# Shaping a minibinder for a Pedobacter DUF3108 protein

A tyrosine sits in a loop between a leucine and a glycine, offering both an aromatic ring and a hydroxyl group. It belongs to our target, a DUF3108 domain-containing protein from Pedobacter, of which we may be seeing just one domain.

Target sequence: MLSLMFSSAFAQQNPVAIKQGTQLDYKFFLYGQTVGIGMTVRSVTDSVLLDWNLRGMAFGSYLVSKEGFENGNKLNFIQPTPSAVLRLAPDETFAVISKAAFRLLKKDKKFVYNNTTYVLQDDKKLPPFKVGDHETDVLHVTGVEEHGELWILNDPDFPLICQMKNNPVGINFTIVAIR

Starting binder, 71 residues: MKLTPEEAVKEMQEVFDEWAERGGTSKEFKKELFEEMSEIVDYLEKNFSDQEYVKLLLAMFAMADKVLFNN

Computed backbone of the complex, before any changes:
């Protein structure tokens, strides 16, 4: 029993580095539908600019402000029209949690987002999180009231939300590739 | 009779305006809305090119977003 836990704890993970030009392939589940959404990370310095596309036929962008990326405390799920840049409010993020929220997650094993407390879960008995065939180091959190779940890339410089389940607003997603 | 993309947007907007006037956050309200959205998606997918369909789908999602999350 204990030897299996130690084996799992020492499994090699490929570090995932999110940088300018990184492409994120998501499968979104919203309003009873399943849609593939691609996103290109165009900027990761002070702010985050995410260029999304649907089937390579409709395009737009989300701009996560510098303040939002550093200190945001809520996800914005509003669907923009094509060919627009949606500039998120200074307290909003998309596709990531803020770096401040991530630091609290690491320090306190919990953080608040969208007025919901998310608590780190012990996943030692679960299969490792995978993006395609690659094990990816993520932190799994569950909301204490509505039981929404997030899987957050363990990267303090870019805490990407790799998966969302049971989102109270009815929009869920999982990453299928990071290229 | 086949709708143009612009006519489809107008028809969808009228449908979602009615849902917005009814309002609701219940599980039943969401289920009914999602069932109608599924029918709309089926119609759009059958009657429009891929490029038109993608744009119409995104327009519908924006309308649904207003019904479910704000004005």
């Amino acid at each position: 029993m204990l030897s299996l836990m130690f084996s799992s704890a020492f499994a090699q993970q490929n570090p995932v580095a999110i940088k300018q030009g990184t492409q994120l392939d998501y499968k979104f589940f919203l309003y009873g539908q399943t849609v593939g959404i691609g996103m290109t990370v165009r900027s990761v310095t002070d702010s985050v600019l995410l260029d999304w596309n649907l089937r390579g036929m409709a395009f737009g962008s989300y701009l996560v402000s510098k303040e939002g990326f550093e200190n945001g405390n809520k996800l914005n799920f509003i669907q923009p029209t094509p060919s627009a840049v949606l500039r998120l409010a200074p307290d909003e993020t998309f596709a990531v949690i803020s770096k401040a929220a991530f630091r609290l997650l690491k320090k306190d094993k919990k953080f608040v987002y969208n007025n919901t407390t998310y608590v780190l879960q012990d996943d030692k008995k679960l299969p490792p999180f995978k993006v395609g065939d690659h094990e990816t180091d993520v932190l799994h959190v569950t909301g204490v009231e509505e039981h929404g779940e997030l899987w957050i890339l363990n990267d303090p410089d870019f805490p990407l939300i790799c998966q969302m389940k049971n989102n109270p607003v009815g929009i869920n997603f999982t990453i299928v590739a990071i290229r | 009779m086949k709708l143009t993309p612009e006519e489809a947007v107008k028809e969808m907007q009228e449908v979602f305006d009615e849902w917005a006037e009814r309002g609701g956050t219940s599980k039943e309200f969401k289920k009914e809305l999602f069932e109608e959205m599924s029918e709309i998606v089926d119609y759009l997918e059958k009657n429009f090119s891929d490029q038109e369909y993608v744009k119409l789908l995104l327009a519908m999602f924006a309308m649904a977003d207003k019904v479910l999350f704000n004005n």

Every structure and binding effect here is computed, and none is measured. The starting binder has no reliably predicted position on the target. Each trial edits the best design so far, which we call the reference.

## 1. K30R and M60L

Does the variant with K30R in helix 2 and M60L in helix 3 bind less well than the start?

Prediction: No, it binds better, and becomes the reference.

Arginine keeps lysine's charge with more hydrogen-bonding capacity, while leucine is less flexible than methionine. Yet neither new side chain touches the target consistently, so the contacts leave the gain unexplained.

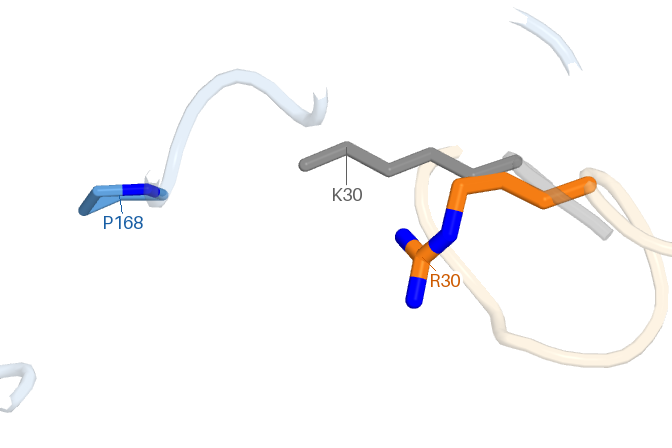
Binder edit K30R beside target P168, with the old side chain gray, the new one orange and the target blue. Here and below, any dashes link polar atoms that lie close in one sampled model; the description keeps to bonds found in a majority of the models.

## 2. M37A and N71I

Weaker or stronger: the binder with M37A in helix 2 and N71I at its tail?

Prediction: Much stronger. Both edits carry forward.

Methionine rests against target Y31, which alanine only grazes. Isoleucine reaches target I78, where asparagine has no lasting contact. Binder R30 now hydrogen-bonds to the backbone of target P168 and leans on V169, and binder F34 meets target L30, although some helix 3 contacts go. Less crowding and a new hydrophobic contact may both help; we cannot divide the credit.

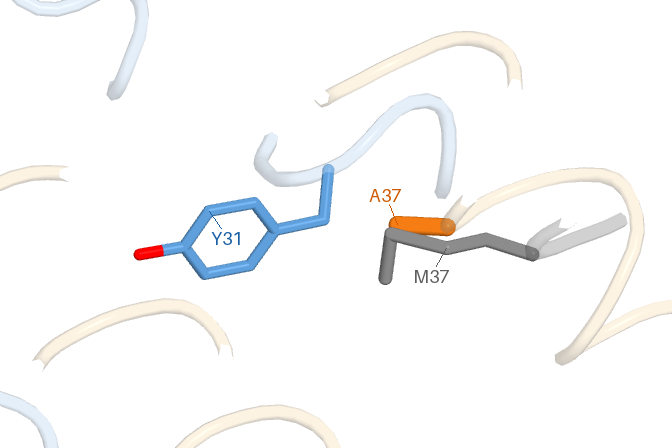
Binder edit M37A beside target Y31.

## 3. F34Q and V41S

Can we make F34Q and V41S, both in helix 2, without losing binding?

Prediction: No, binding likely drops sharply. The reference stands.

Binder F34 spans target L30, Y31 and G170, whereas glutamine keeps only Y31. Serine retains valine's contact with target Q33 and adds a hydrogen bond, but binder S38 loses its hold on target G32. The new bond may be poor compensation for the lost aromatic packing.

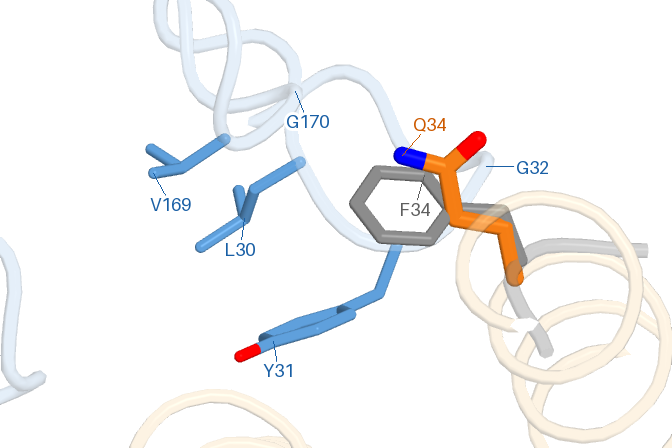
Binder edit F34Q among target L30, Y31, G32, V169 and G170.

## 4. S38D and F69L

Does S38D in helix 2, with F69L in helix 3, weaken binding?

Prediction: Yes, greatly. We keep neither.

Binder S38 nestles against target G32 and hydrogen-bonds to its backbone and to Q33; aspartate keeps only the Q33 bond. Binder F69 covers target F77, I78, V169 and I171, and leucine falls short of I171. Either loss could matter.

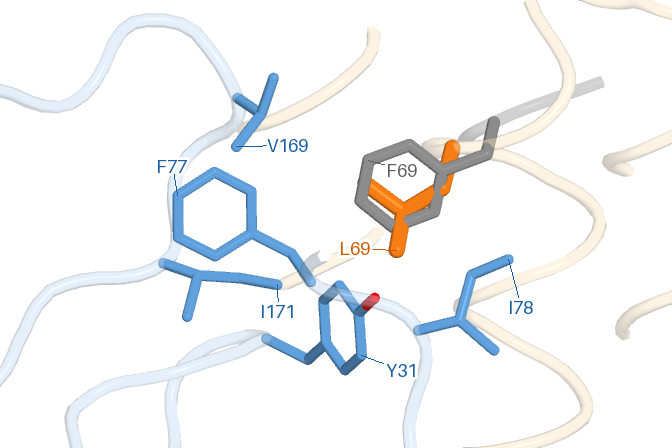
Binder edit F69L among target Y31, F77, I78, V169 and I171.

## 5. V41A

Weaker or stronger: the binder with V41A alone, in helix 2?

Prediction: Stronger. This is the new reference.

Alanine lies against target Q33 just as valine does, and binder L58 regains contact with target W52. The smaller side chain may let the helices settle closer, and alanine also suits a helix better than branched valine.

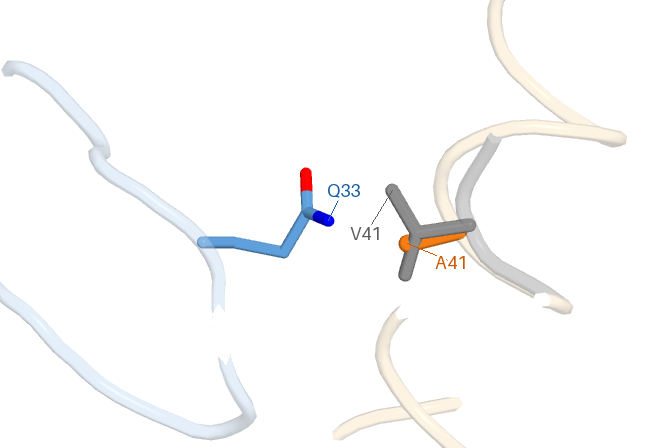
Binder edit V41A beside target Q33.

## 6. D42E and L58I

Can we introduce D42E in helix 2 and L58I in helix 3 without a penalty?

Prediction: Yes, binding should hold about steady. With no gain, the reference stays.

Binder D42 hydrogen-bonds to target Q33, which the longer glutamate merely brushes. Isoleucine keeps leucine's contacts with target L54 and P82 but misses W52. Neither lost contact seems essential.

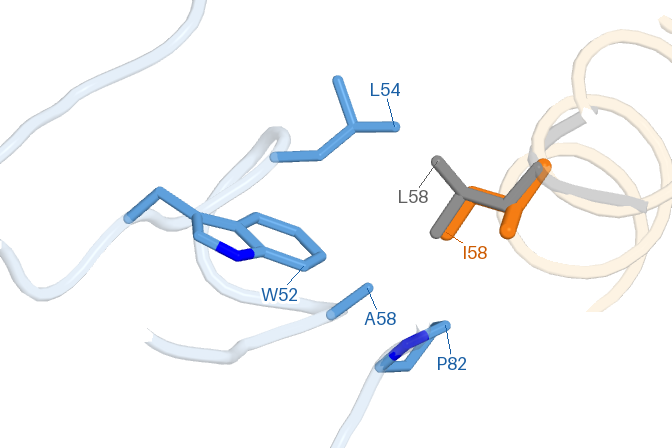
Binder edit L58I among target W52, L54, A58 and P82.

## 7. Y53K and F69E

Does the variant with Y53K and F69E, both in helix 3, bind less well than the reference?

Prediction: Yes, far less well, and it is set aside.

In the reference, binder Y53 lies against target R55 and binder F69 covers its hydrophobic patch. The variant has no dependable placement, so we cannot read its contacts. Lysine beside arginine and glutamate among oily side chains are both plausible causes.

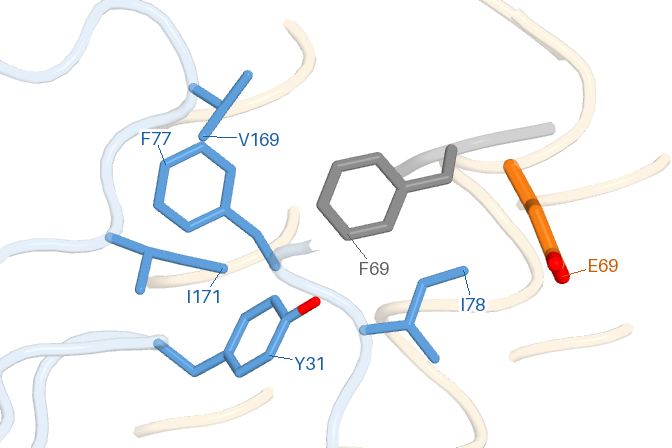
Binder edit F69E, overlaid on the earlier design's pose, with target Y31, F77, I78, V169 and I171.

## 8. L57I and F69A

Weaker or stronger: the binder with L57I and F69A in helix 3?

Prediction: Much weaker. Both edits are dropped.

Binder L57 only skims target V35 and L54, and isoleucine skims L54 alone. Alanine at 69 gives up the entire patch of target F77, I78, V169 and I171, and helix 2 loses backbone hydrogen bonds to target P168 and G32. The missing ring is the likelier cause, though it is not tested alone.

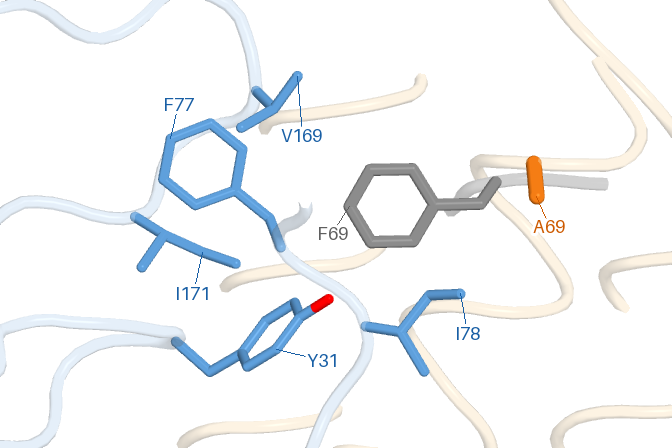
Binder edit F69A among target Y31, F77, I78, V169 and I171.

## 9. E45K

Can we reverse a charge in helix 2 with E45K and keep binding?

Prediction: No, expect a steep fall. Glutamate stays.

Binder E45 forms a salt bridge with target R55, while lysine finds no stable partner. Binder Y53 and V54 also lose contact with R55. This single edit suggests that the acid helps hold the arginine where helix 3 can pack against it.

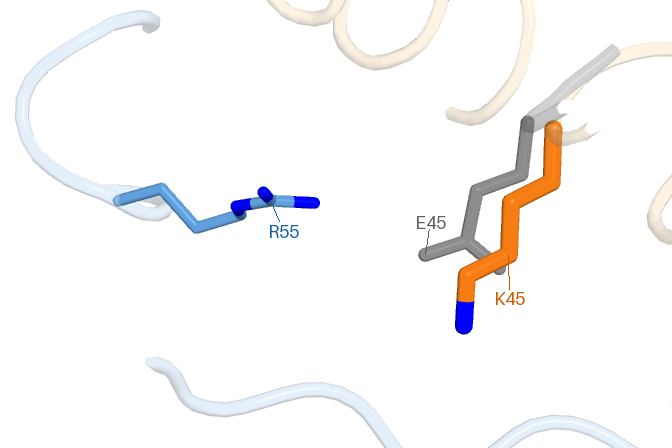
Binder edit E45K beside target R55.

## 10. F34Y and F61L

Does F34Y in helix 2, with F61L in helix 3, cost us binding?

Prediction: Yes, a great deal. The reference is unchanged.

Tyrosine at 34 adds hydrogen bonds to the backbone of target Y31 and G32 but loses phenylalanine's contact with target L30. Leucine at 61 keeps target L30, Y31 and Q79 but misses V35. Binder R30 and S38 each lose a hydrogen bond, so the new bonds may come at the expense of the existing fit.

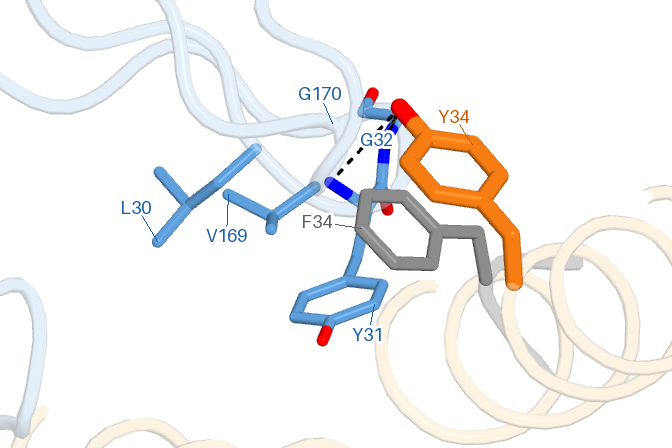
Binder edit F34Y among target L30, Y31, G32, V169 and G170.

## 11. F61T

Weaker or stronger: the binder with just F61T, in helix 3?

Prediction: Far weaker. Phenylalanine stays.

Threonine still touches target L30 and Y31 but reaches neither V35 nor Q79. The binder shifts, and its R30 trades the backbone of target P168 for a salt bridge with target E146. We can infer that the large ring helps seat the whole binder.

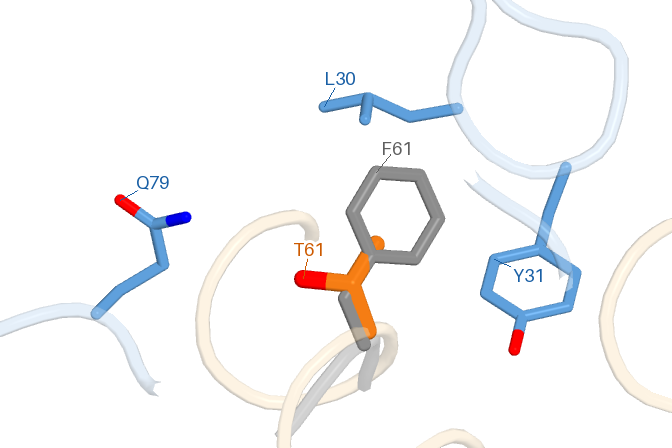
Binder edit F61T, with the old binder overlaid on the new pose, beside target L30, Y31 and Q79.

## 12. Y53F and A64Y

Can we put Y53F and A64Y into helix 3 and preserve binding?

Prediction: No, binding probably falls a long way. We keep neither.

Binder Y53 normally contacts target R55, and binder A64 sits against target Y31. No trustworthy arrangement emerges for the variant. A bulky ring in alanine's place could collide with the target loop, though the hydroxyl lost at 53 may also matter.

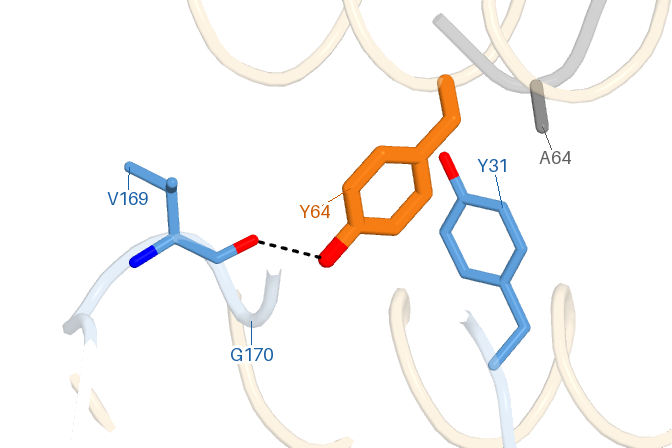
Binder edit A64Y near target Y31, V169 and G170.

## 13. F61L and A64M

Does the variant with F61L and A64M in helix 3 bind less well than the reference?

Prediction: Yes, by a wide margin, so it goes no further.

Leucine again misses target V35. Methionine touches target Y31 as alanine does, but binder S38 leaves target G32 and binder F34 leaves target L30. Too little bulk at 61, too much at 64, or both may displace helix 2.

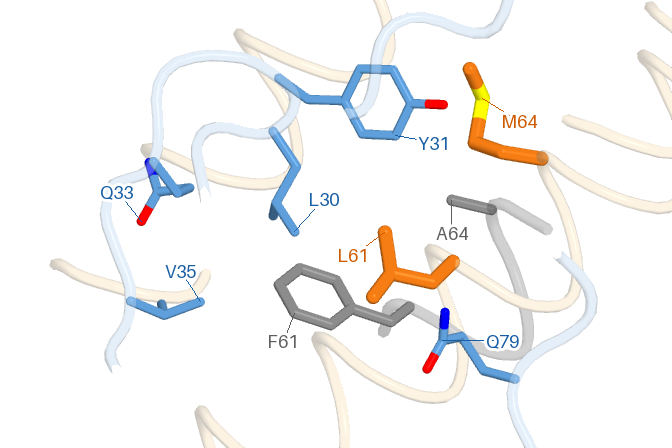
Binder edits F61L and A64M with target L30, Y31, Q33, V35 and Q79.

## 14. A37M and S38D

Weaker or stronger: the binder with A37M and S38D in helix 2?

Prediction: Much weaker. The reference holds.

Methionine, like alanine, contacts target Y31. Aspartate keeps a hydrogen bond to target Q33 but again loses serine's contacts with G32. Both edits add bulk beside the loop, and aspartate's side chain normally cannot donate a hydrogen bond as serine's can.

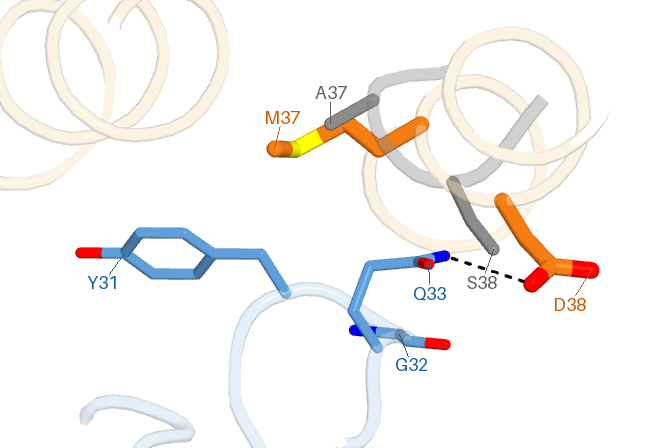
Binder edits S38D and A37M beside target Y31, G32 and Q33.

## 15. A37S and D42F

Can we make A37S and D42F in helix 2 without giving up binding?

Prediction: Yes, binding should be much the same. Neither edit is adopted.

Serine stays small and keeps alanine's contact with target Y31. Phenylalanine abandons aspartate's hydrogen bond to target Q33 and finds no lasting replacement. As in trial 6, that bond appears dispensable.

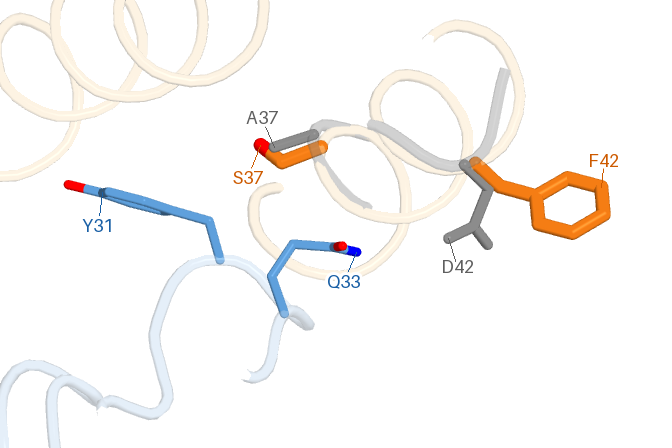
Binder edits A37S and D42F beside target Y31 and Q33.

## 16. R30K and F61L

Does R30K in helix 2, with F61L in helix 3, weaken binding?

Prediction: Yes, severely. Both are discarded.

Lysine only grazes target P168 and V169, losing arginine's backbone hydrogen bond and packing. Leucine once more misses target V35. Every variant carrying F61L does badly, but each also carries another edit.

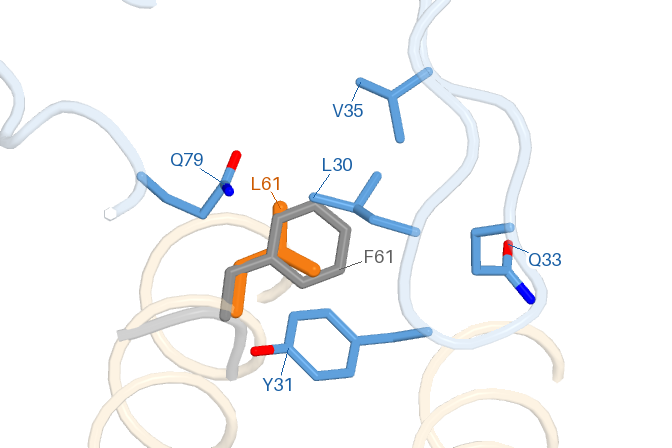
Binder edit F61L among target L30, Y31, Q33, V35 and Q79.

## What this target wants

The best design comes from trial 5 and carries K30R, M37A, V41A, M60L and N71I. It is predicted to bind far better than the start, with a confidently modelled interface.

Final sequence: MKLTPEEAVKEMQEVFDEWAERGGTSKEFRKELFEEASEIADYLEKNFSDQEYVKLLLALFAMADKVLFNI

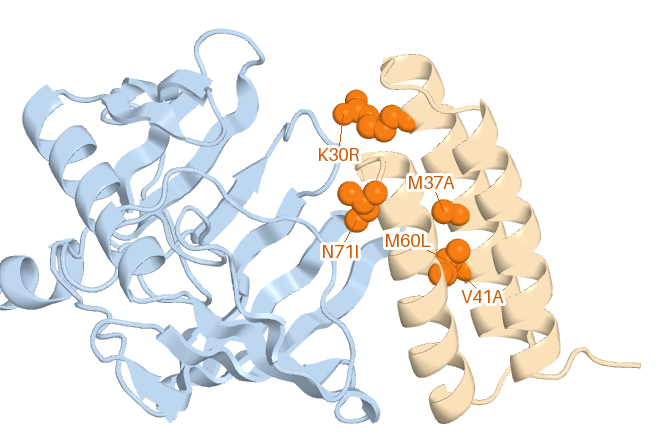
The final complex, with the target pale blue, the binder pale orange and side chains that differ from the start as orange spheres.

The predictions favor enclosing target Y31 between helices 2 and 3. Binder F34, F61 and L68 supply large hydrophobic surfaces, while binder D65, never varied here, hydrogen-bonds to the tyrosine. Small residues appear to suit binder positions 37, 38 and 64, with serine at 38 bonding to the target backbone, and alanine is preferred to valine at 41.

Farther out, the predictions favor binder F69 and I71 on the hydrophobic patch around target I78, binder R30 at the backbone of target P168, and an acid at binder position 45 facing target R55. Position 42 looks tolerant, and 58 accepts isoleucine.

The clearest things to avoid, each tested alone, are replacing binder F61 with small, polar threonine and reversing the charge at 45. Paired edits also warn against replacing binder F34 or F69, putting aspartate at 38, and adding bulk at 64.